Refining an antibody against an Alkalibacillus thioredoxin family protein

The target is a thioredoxin family protein from Alkalibacillus, or possibly one domain of it. Its site spans the N-terminal strand, the acidic helix that follows, and a neighbouring patch of helix and strand. All structures and binding outcomes here come from computation, not experiment.

Target sequence: MSQTETLQSIEEVRAFVAENDHALLFISSQGCSVCSALWPRIQDELETYDNIALGYVDVDEVKEVSGEYLVFTAPITLVFQNQKEVMREDRFIRIEAFSEKMDLMLT

Starting antibody Fv: VH: QVQLQQPGTELVKPGASVKLSCKASGYTFTKNRMHWVKQRPGQGLEWIGHIRPSYGITNYNEKFKRMATLTVDKSSSTAYMQLSSLTSEDSAVYYCARPIRFKGNAMDYWGQGTSVTVSS VL: EIQMTQTTSSLSASLGDRVTISCRASQDIMNFLNWYQQKPDGTVKLLIYYANRLHSGVPSRFSGSGSGTDYSLTISNLEQEDIATYFCQQTKSSPETFGGGTKLEIK

Predicted starting complex, target first:
């Protein structure tokens, strides 16, 4: 299992992005069946890397995420490299293409 | 060799405050949250909150927000929880616990607990 | 707040038995579910994390299963040292919450 944590405040989200050279935020919402299906797939695709941190955040728990990261739907997957957003995927993410991009970034 | 050292007992008068310590060793203190958990006799476990030491970020269970304050001293690798305005319902064992970041915030190391007794 | 329910508060079994302890969440917790053992002296140990992952050093007779809202801990081949109270915990949402515990006794 890759480095995974749940984030419980906007301050924690900011710290998570600041603390990691490669960070993925998975932004979910309550009652989101697509989120429940997608999150495990993201974790599986990144399971073998040890240089990326995975953060799970529920927008209904941390409402500031919507305005700060311009998130208007769930799920949204954000990837940060050196504290800069470099990738943004919605519910229509193509896992194979995502995995190829991540491999190029992390290797 | 991860260890979380807590004092065994504290006796406190109603209305007073107490500051509980949790001294960590065997890991990088600043890279892990420290959690605090309450257990009254014969009852289950209640999550009080956690502190992220790198920036001092706290998250509290709303039930405890008015009476618990979490801090850290990075130089001594020690987490603190101050409990204020104590009543007899605050008599409990208080644990500190460390989640490891690789395990979905599971608390893989627990202190032995500090038994706090509030009595006149 | 996500409520965690362990409907069996105590349970008696014989040495060598297989027992299953149930835990139900009030909403989908996406496998952010942990199992703990608390010995009579108050010592707490992690057994299972992320629903079904065995923590290092825990005997393989312990296993976790389930998904969504319904989770279980199974202890096969009960031993005397398994006298304890078992708690589930969700870490998906703040506040993190525990089940009420299931006390296991050996008859």
């Amino acid at each position: 299992m890759s480095q995974t944590e749940t984030l419980q405040s906007i301050e924690e989200v900011r710290a998570f992005v600041a603390e990691n050279d490669h960070a993925l935020l998975f932004i979910s919402s309550q009652g989101c069946s697509v989120c429940s299906a997608l999150w495990p797939r993201i974790q599986d695709e990144l399971e073998t890397y040890d240089n990326i941190a995975l953060g799970y955040v529920d927008v209904d728990e941390v409402k500031e995420v919507s305005g700060e990261y311009l998130v208007f739907t769930a799920p949204i997957t954000l990837v940060f490299q050196n504290q800069k957003e470099v990738m943004r995927e919605d519910r229509f993410i193509r896992i194979e293409a995502f995995s190829e991009k991540m491999d190029l970034m992390l290797t | 060799q991860v260890q979380l050292q807590q004092p065994g007992t504290e006796l406190v008068k109603p209305g007073a405050s107490v500051k509980l310590s949790c001294k960590a060793s065997g890991y990088t203190f600043t890279k892990n949250r420290m959690h605090w958990v309450k257990q009254r006799p014969g009852q289950g476990l209640e999550w009080i909150g956690h502190i992220r030491p790198s920036y001092g970020i706290t998250n509290y269970n709303e039930k405890f927000k008015r009476m618990a304050t979490l801090t850290v001293d990075k130089s001594s690798s020690t987490a603190y929880m101050q409990l204020s305005s104590l009543t007899s319902e605050d008599s409990a064992v208080y644990y500190c616990a460390r989640p490891i970041r690789f395990k979905g915030n599971a608390m893989d190391y627990w202190g032995q607990g500090t038994s706090v007794t509030v009595s006149s | 707040e996500i409520q965690m329910t362990q409907t069996t508060s105590s349970l008696s079994a014989s040495l060598g038995d297989r027992v299953t302890i149930s835990c139900r969440a009030s909403q989908d917790i996406m496998n952010f579910l942990n199992w703990y053992q608390q010995k009579p002296d108050g010592t707490v140990k992690l057994l299972i994390y992320y629903a079904n992952r065995l923590h290092s050093g825990v005997p393989s007779r312990f296993s976790g299963s389930g998904s969504g809202t319904d989770y279980s801990l199974t202890i096969s081949n009960l031993e005397q040292e398994d006298i304890a109270t078992y708690f589930c915990q969700q870490t998906k949402s703040s506040p993190e919450t525990f089940g009420g515990g299931t006390k296991l006794e050996i008859k």

The prefixes H: and L: mark the antibody's heavy and light chains, each numbered sequentially; residues without a prefix belong to the target. At the start, H:Arg33 and H:Arg52 face Glu5 and Glu12, CDR-H3 runs along the N-terminal strand, and CDR-L1 rests against Trp39 and Tyr56. Each trial makes swaps in the incumbent, the best design so far, and is compared with it.

Trial 1. With H:R52F + L:M30Y, predicted binding is greatly reduced. H:Arg52 in CDR-H2 forms salt bridges with Glu5, Glu12 and Glu19, which phenylalanine cannot do, and L:Met30 in CDR-L1 lies against Ser36, Trp39 and Tyr56. The variant has no reliable modelled placement, so neither swap can be singled out. The starting design stays.

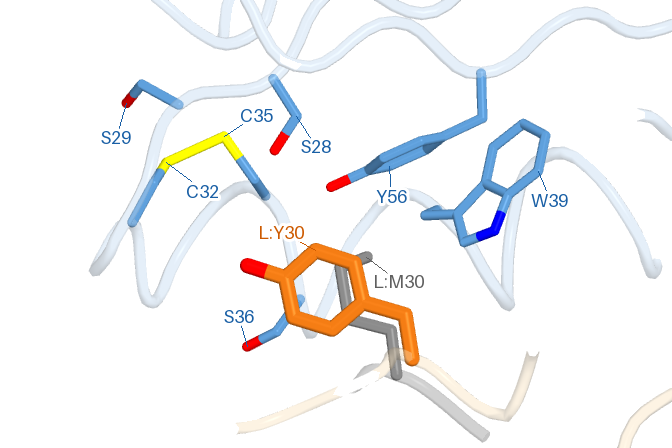
L:M30Y near target Ser36, Trp39 and Tyr56, with the old side chain gray, the new one orange and target residues blue. Each close-up shows one of several predicted models, with close polar atoms joined by dashes; the discussion ignores those that don't recur across predictions.

Trial 2. H:F102G is expected to give a stronger binder. The CDR-H3 phenylalanine rests on Gln3, whereas glycine only grazes Ser2, Gln3 and Thr4. Meanwhile, the backbone of L:Thr91 gains a hydrogen bond to Gln8. Shedding the ring may let the loop settle more comfortably along the strand. This variant becomes the incumbent.

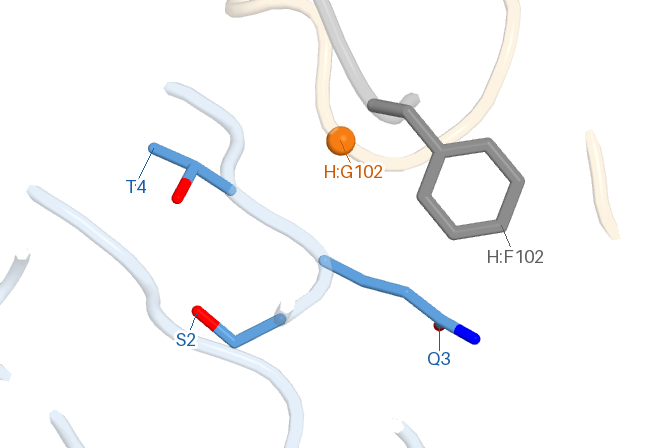
H:F102G beside target Ser2, Gln3 and Thr4.

Trial 3. H:R101S + L:F32L is expected to make a much weaker binder. H:Arg101 touches and hydrogen-bonds to Gln3, while L:Phe32 sits against Thr6, Trp39 and Tyr56. Shorter side chains may leave both areas poorly filled, but the modelled complex is too uncertain to show this. Both swaps are dropped.

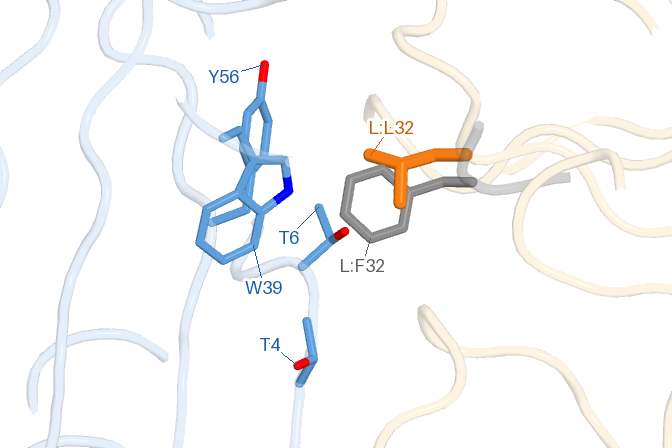
L:F32L among target Thr4, Thr6, Trp39 and Tyr56.

Trial 4. For H:G102L + H:G104T + L:F32V + L:T91Q, predicted binding falls sharply. In the incumbent, both glycines lie by the N-terminal strand, with H:Gly104 bonding backbone to backbone with Thr4, and the L:Thr91 backbone bonds to Thr6 and Gln8. Crowding the strand or losing the L:Phe32 ring could hurt, though no dependable structure emerges. None is kept.

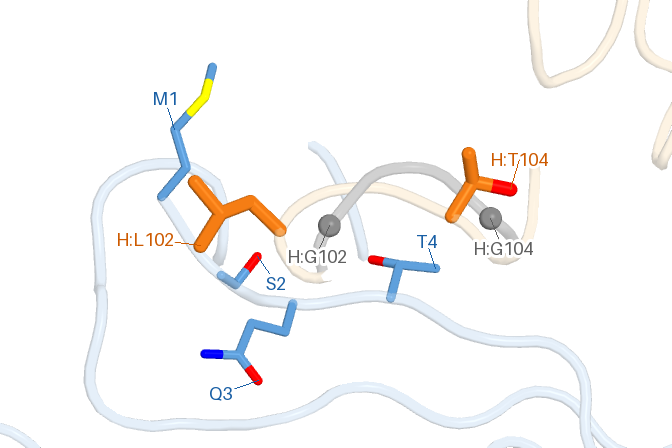
H:G102L and H:G104T alongside target Met1, Ser2, Gln3 and Thr4.

Trial 5. L:M30F leaves predicted binding essentially unchanged. The ring keeps methionine's contacts with Ser36, Trp39 and Tyr56 and also reaches Cys35. Elsewhere, H:Tyr55 leaves Ala18 and H:Arg101 stops packing against Gln3, perhaps cancelling the gain. Either hydrophobic side chain appears to suit this patch, and methionine stays.

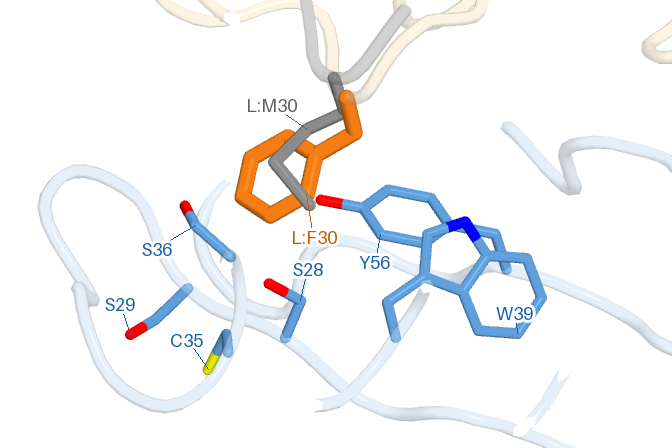
L:M30F against target Cys35, Ser36, Trp39 and Tyr56.

Trial 6. Under H:S54N + L:F32H + L:Y50L + L:S93T, predicted binding is much reduced. H:Asn54 preserves the hydrogen bond to Glu19, and L:His32 makes new ones to Thr6 and Trp39. However, L:Leu50 loses tyrosine's bond to Gln43, L:Thr93 loses serine's bond to Glu61, and H:Asn105 and L:Thr91 give up bonds to Thr6 and Gln8, respectively. The new polar contacts seem not to repay these losses, and the incumbent holds.

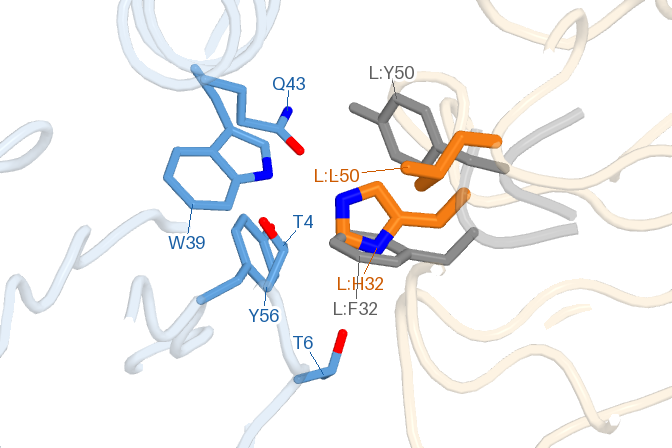
L:F32H and L:Y50L near target Thr6, Trp39, Gln43 and Tyr56.

Trial 7. After H:N105H, predicted binding is about the same. Like asparagine, histidine at this CDR-H3 position hydrogen-bonds to Thr6, including its backbone, so the two appear to fill the same role. The L:Ser94 backbone gains a bond to Glu61 while H:His50 loses its bond to Glu12. Asparagine is retained.

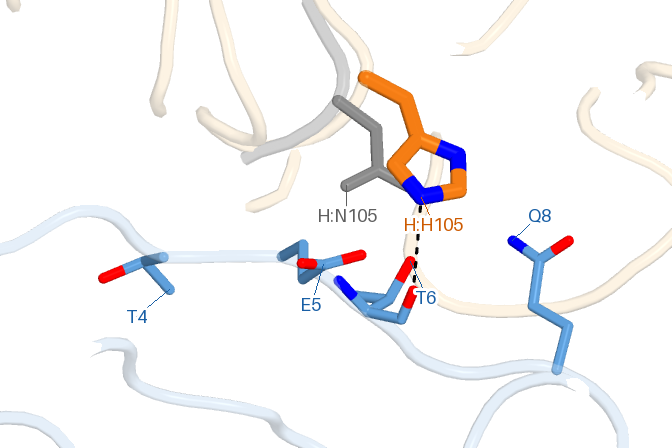
H:N105H beside target Glu5, Thr6 and Gln8.

Trial 8. The set H:I57N + L:Y50V + L:R53V + L:S94T is expected to be a weaker binder. H:Asn57 still touches Glu11, and L:Thr94 keeps Gln8 while adding hydrogen bonds to Glu61. In CDR-L2, though, the valines lose the tyrosine's hold on Gln43 and the arginine's contact with Met1. The missing tyrosine is a plausible cause, but is not isolated. The set is discarded.

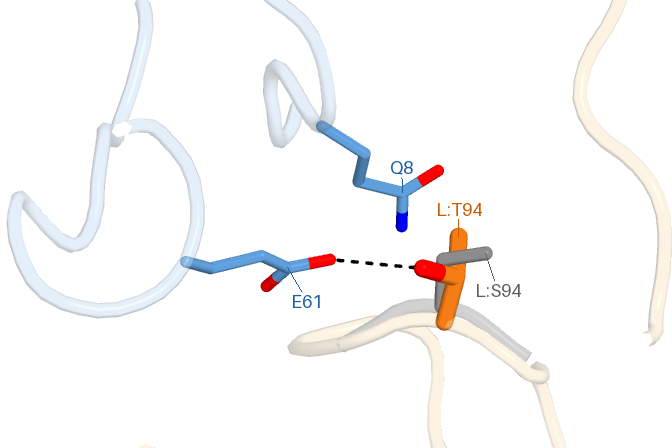
L:S94T between target Gln8 and Glu61.

Trial 9. H:G104L reduces predicted binding. Leucine keeps the backbone bond to Thr4 and adds packing on Thr4 and Glu5, but its neighbours suffer: H:Asn105 loses a bond to Thr6, L:Met30 leaves Trp39, and L:Phe32 leaves Thr6. A bulky side chain here probably wedges the surfaces apart, so its extra contact comes at a price. Glycine stays.

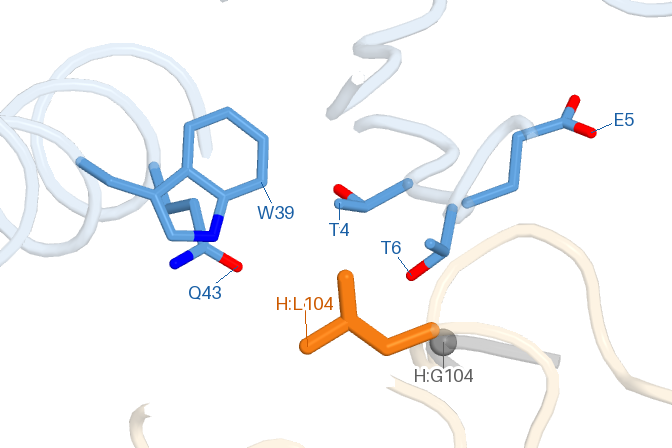
H:G104L near target Thr4, Glu5, Thr6 and Trp39.

Trial 10. With H:H50K + L:R53V, predicted binding is greatly improved. In CDR-H2, histidine's hydrogen bond to Glu12 gives way to a lysine salt bridge, along with a hydrogen bond to Gln8. H:Arg33 trades Glu12 for Glu19, and L:Val53 has no lasting contact where arginine touched Met1. A long, positively charged side chain plausibly suits the acidic helix. Both swaps enter the incumbent.

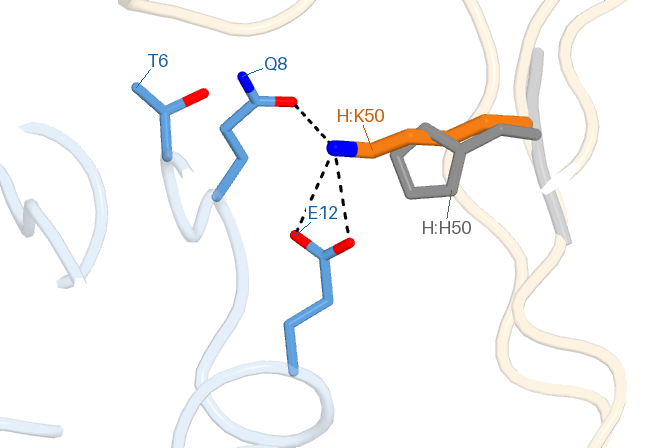
H:H50K facing target Thr6, Gln8 and Glu12.

Trial 11. A much weaker binder is expected from H:I57K + L:E96L. H:Lys57 lies against Glu11 as isoleucine does, without forming a salt bridge. In CDR-L3, leucine cannot reproduce glutamate's hydrogen bond to Gln8. The salt bridges from H:Arg33 to Glu19 and from H:Arg52 to Glu12 also vanish. Added positive charge seems insufficient in itself, and neither swap is kept.

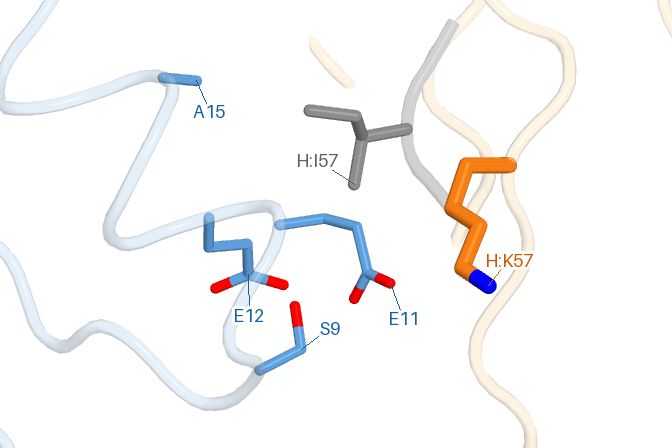
H:I57K by target Glu11, Glu12 and Ala15.

Trial 12. H:Y55F + H:G102T + H:N105S + L:S94Y greatly reduces predicted binding. H:Phe55 adds Ala18 to its contacts with Ala15 and Glu19, and H:Ser105 maintains the bonds to Thr6. With threonine at H:102, however, H:Lys103 and H:Gly104 no longer pair with the Thr4 backbone, although H:Arg101 now does. L:Tyr94 loses serine's hold on Gln8 and Glu61. A shifted CDR-H3 or an ill-fitting ring in CDR-L3 may be responsible. The incumbent stands.

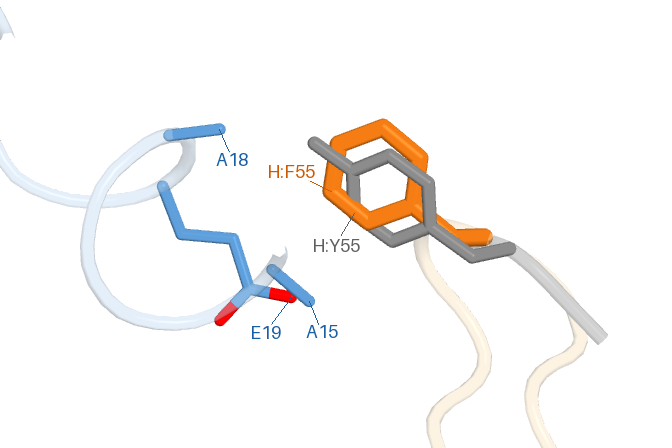
H:Y55F over target Ala15, Ala18 and Glu19.

Trial 13. Reverting with H:K50H is expected to give a far weaker binder. Histidine hydrogen-bonds to Glu12 but supplies neither the salt bridge nor the bond to Gln8, and H:Arg33 returns from Glu19 to Glu12. Because L:Val53 remains in place, this trial isolates lysine and supports it as the main source of the gain in trial 10. Lysine stays.

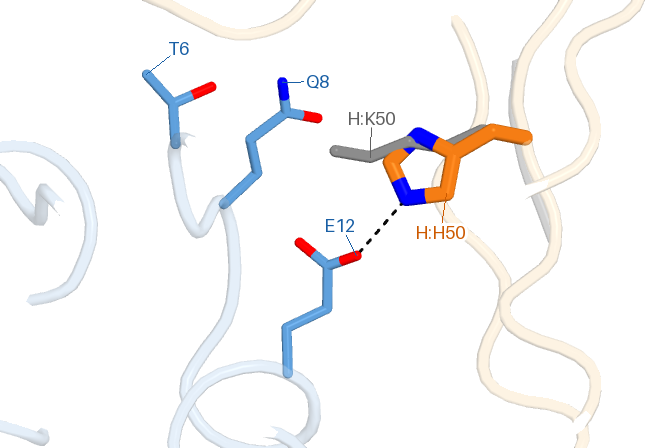
H:K50H next to target Thr6, Gln8 and Glu12.

Trial 14. For H:R52Q + H:P99E + L:M30F + L:E96Y, predicted binding is improved. L:Phe30 adds Cys35 and a backbone hydrogen bond to Trp39, while L:Tyr96 preserves glutamate's packing and bonding with Gln8. H:Gln52 surrenders arginine's salt bridges, but H:Arg33 regains Glu12 and H:Arg101 takes over Glu19. H:Glu99, replacing a proline with no stable contact, sits near the like-charged Glu5. These contacts do not fully explain the gain, and no single swap earns the credit. All four are carried forward.

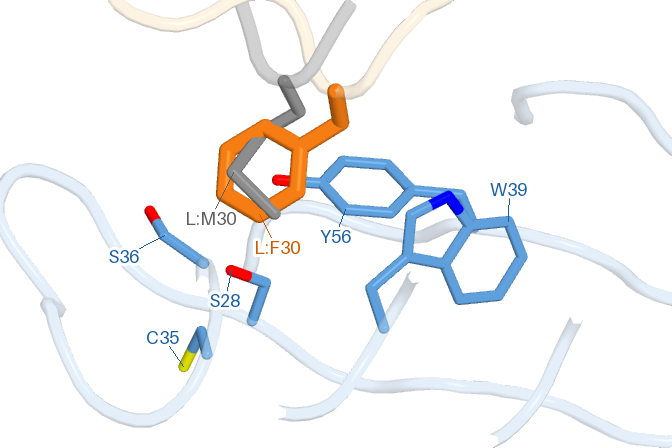
L:M30F beside target Ser28, Cys35, Ser36, Trp39 and Tyr56.

Trial 15. Predicted binding drops steeply with H:R101N + L:F30L + L:K92Y + L:S94Y. H:Asn101 loses the salt bridge to Glu19, and L:Tyr92 loses the one to Asp58, though it hydrogen-bonds to Tyr56. L:Leu30 gives up Cys35 and the bond to Trp39. L:Tyr94 bonds to Gln8 and Glu12 instead of Glu61, while H:Lys50 loses its bond to Gln8. Weaker charge pairing probably contributes, and the swaps are set aside.

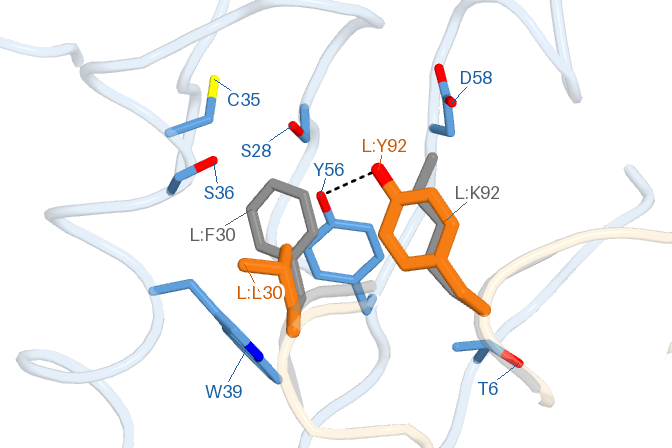
L:F30L and L:K92Y near target Cys35, Trp39, Tyr56 and Asp58.

Trial 16. L:Y49N + L:Y50K makes little difference to predicted binding. The framework residue L:Tyr49 only brushes Met1, so asparagine there loses little. L:Lys50 keeps Thr4 but drops tyrosine's contacts with Met1, Gln43 and Trp39, and H:Arg101 loses Glu19. The contacts do not explain this tolerance, which cautions against blaming the loss of L:Tyr50 alone in trials 6 and 8. The incumbent is kept.

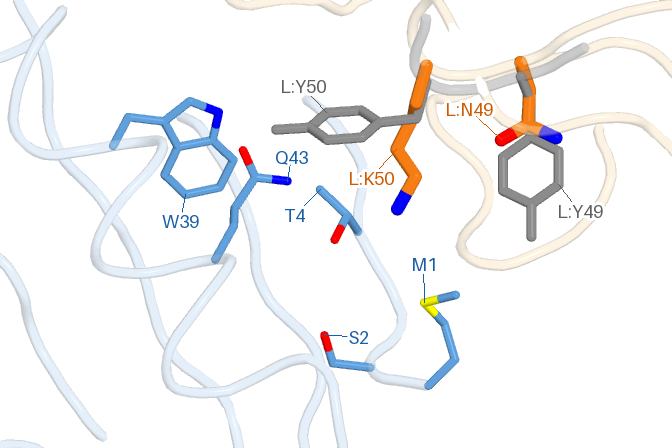
L:Y49N and L:Y50K near target Met1, Thr4, Trp39 and Gln43.

The best design is that of trial 14, carrying H:H50K + H:R52Q + H:P99E + H:F102G + L:M30F + L:R53V + L:E96Y. Its interface is modelled with confidence, and it is expected to be a much stronger binder than the start.

Final antibody Fv: VH: QVQLQQPGTELVKPGASVKLSCKASGYTFTKNRMHWVKQRPGQGLEWIGKIQPSYGITNYNEKFKRMATLTVDKSSSTAYMQLSSLTSEDSAVYYCAREIRGKGNAMDYWGQGTSVTVSS VL: EIQMTQTTSSLSASLGDRVTISCRASQDIFNFLNWYQQKPDGTVKLLIYYANVLHSGVPSRFSGSGSGTDYSLTISNLEQEDIATYFCQQTKSSPYTFGGGTKLEIK

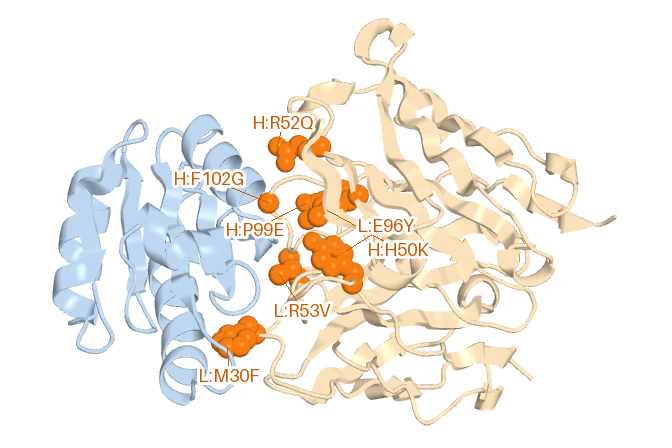
The whole final complex, with the target pale blue, the antibody pale orange and side chains that differ from the start as orange spheres.

The predictions favor well-placed positive charge against this target's acidic residues. Lysine at H:50, reaching Glu12 and Gln8, has the clearest support. H:Arg33 pairs with Glu5 and Glu12, H:Arg101 with Glu19, and L:Lys92 with Asp58. Arginine at H:52 appears dispensable when others cover these partners.

Along the N-terminal strand, the predictions favor glycine at H:102 and H:104, letting CDR-H3 pair with the Thr4 backbone, and a polar residue such as asparagine or histidine at H:105 for Thr6. Gln8 appears to suit a hydrogen-bonding side chain at L:96. The Trp39 and Tyr56 patch accepts methionine or phenylalanine at L:30, alongside phenylalanine at L:32.

The predictions argue most directly against histidine at H:50 and against bulky side chains at H:102 or H:104. Replacing L:Phe32 or placing tyrosine at L:94 also accompanies large predicted losses, though only in combination with other swaps.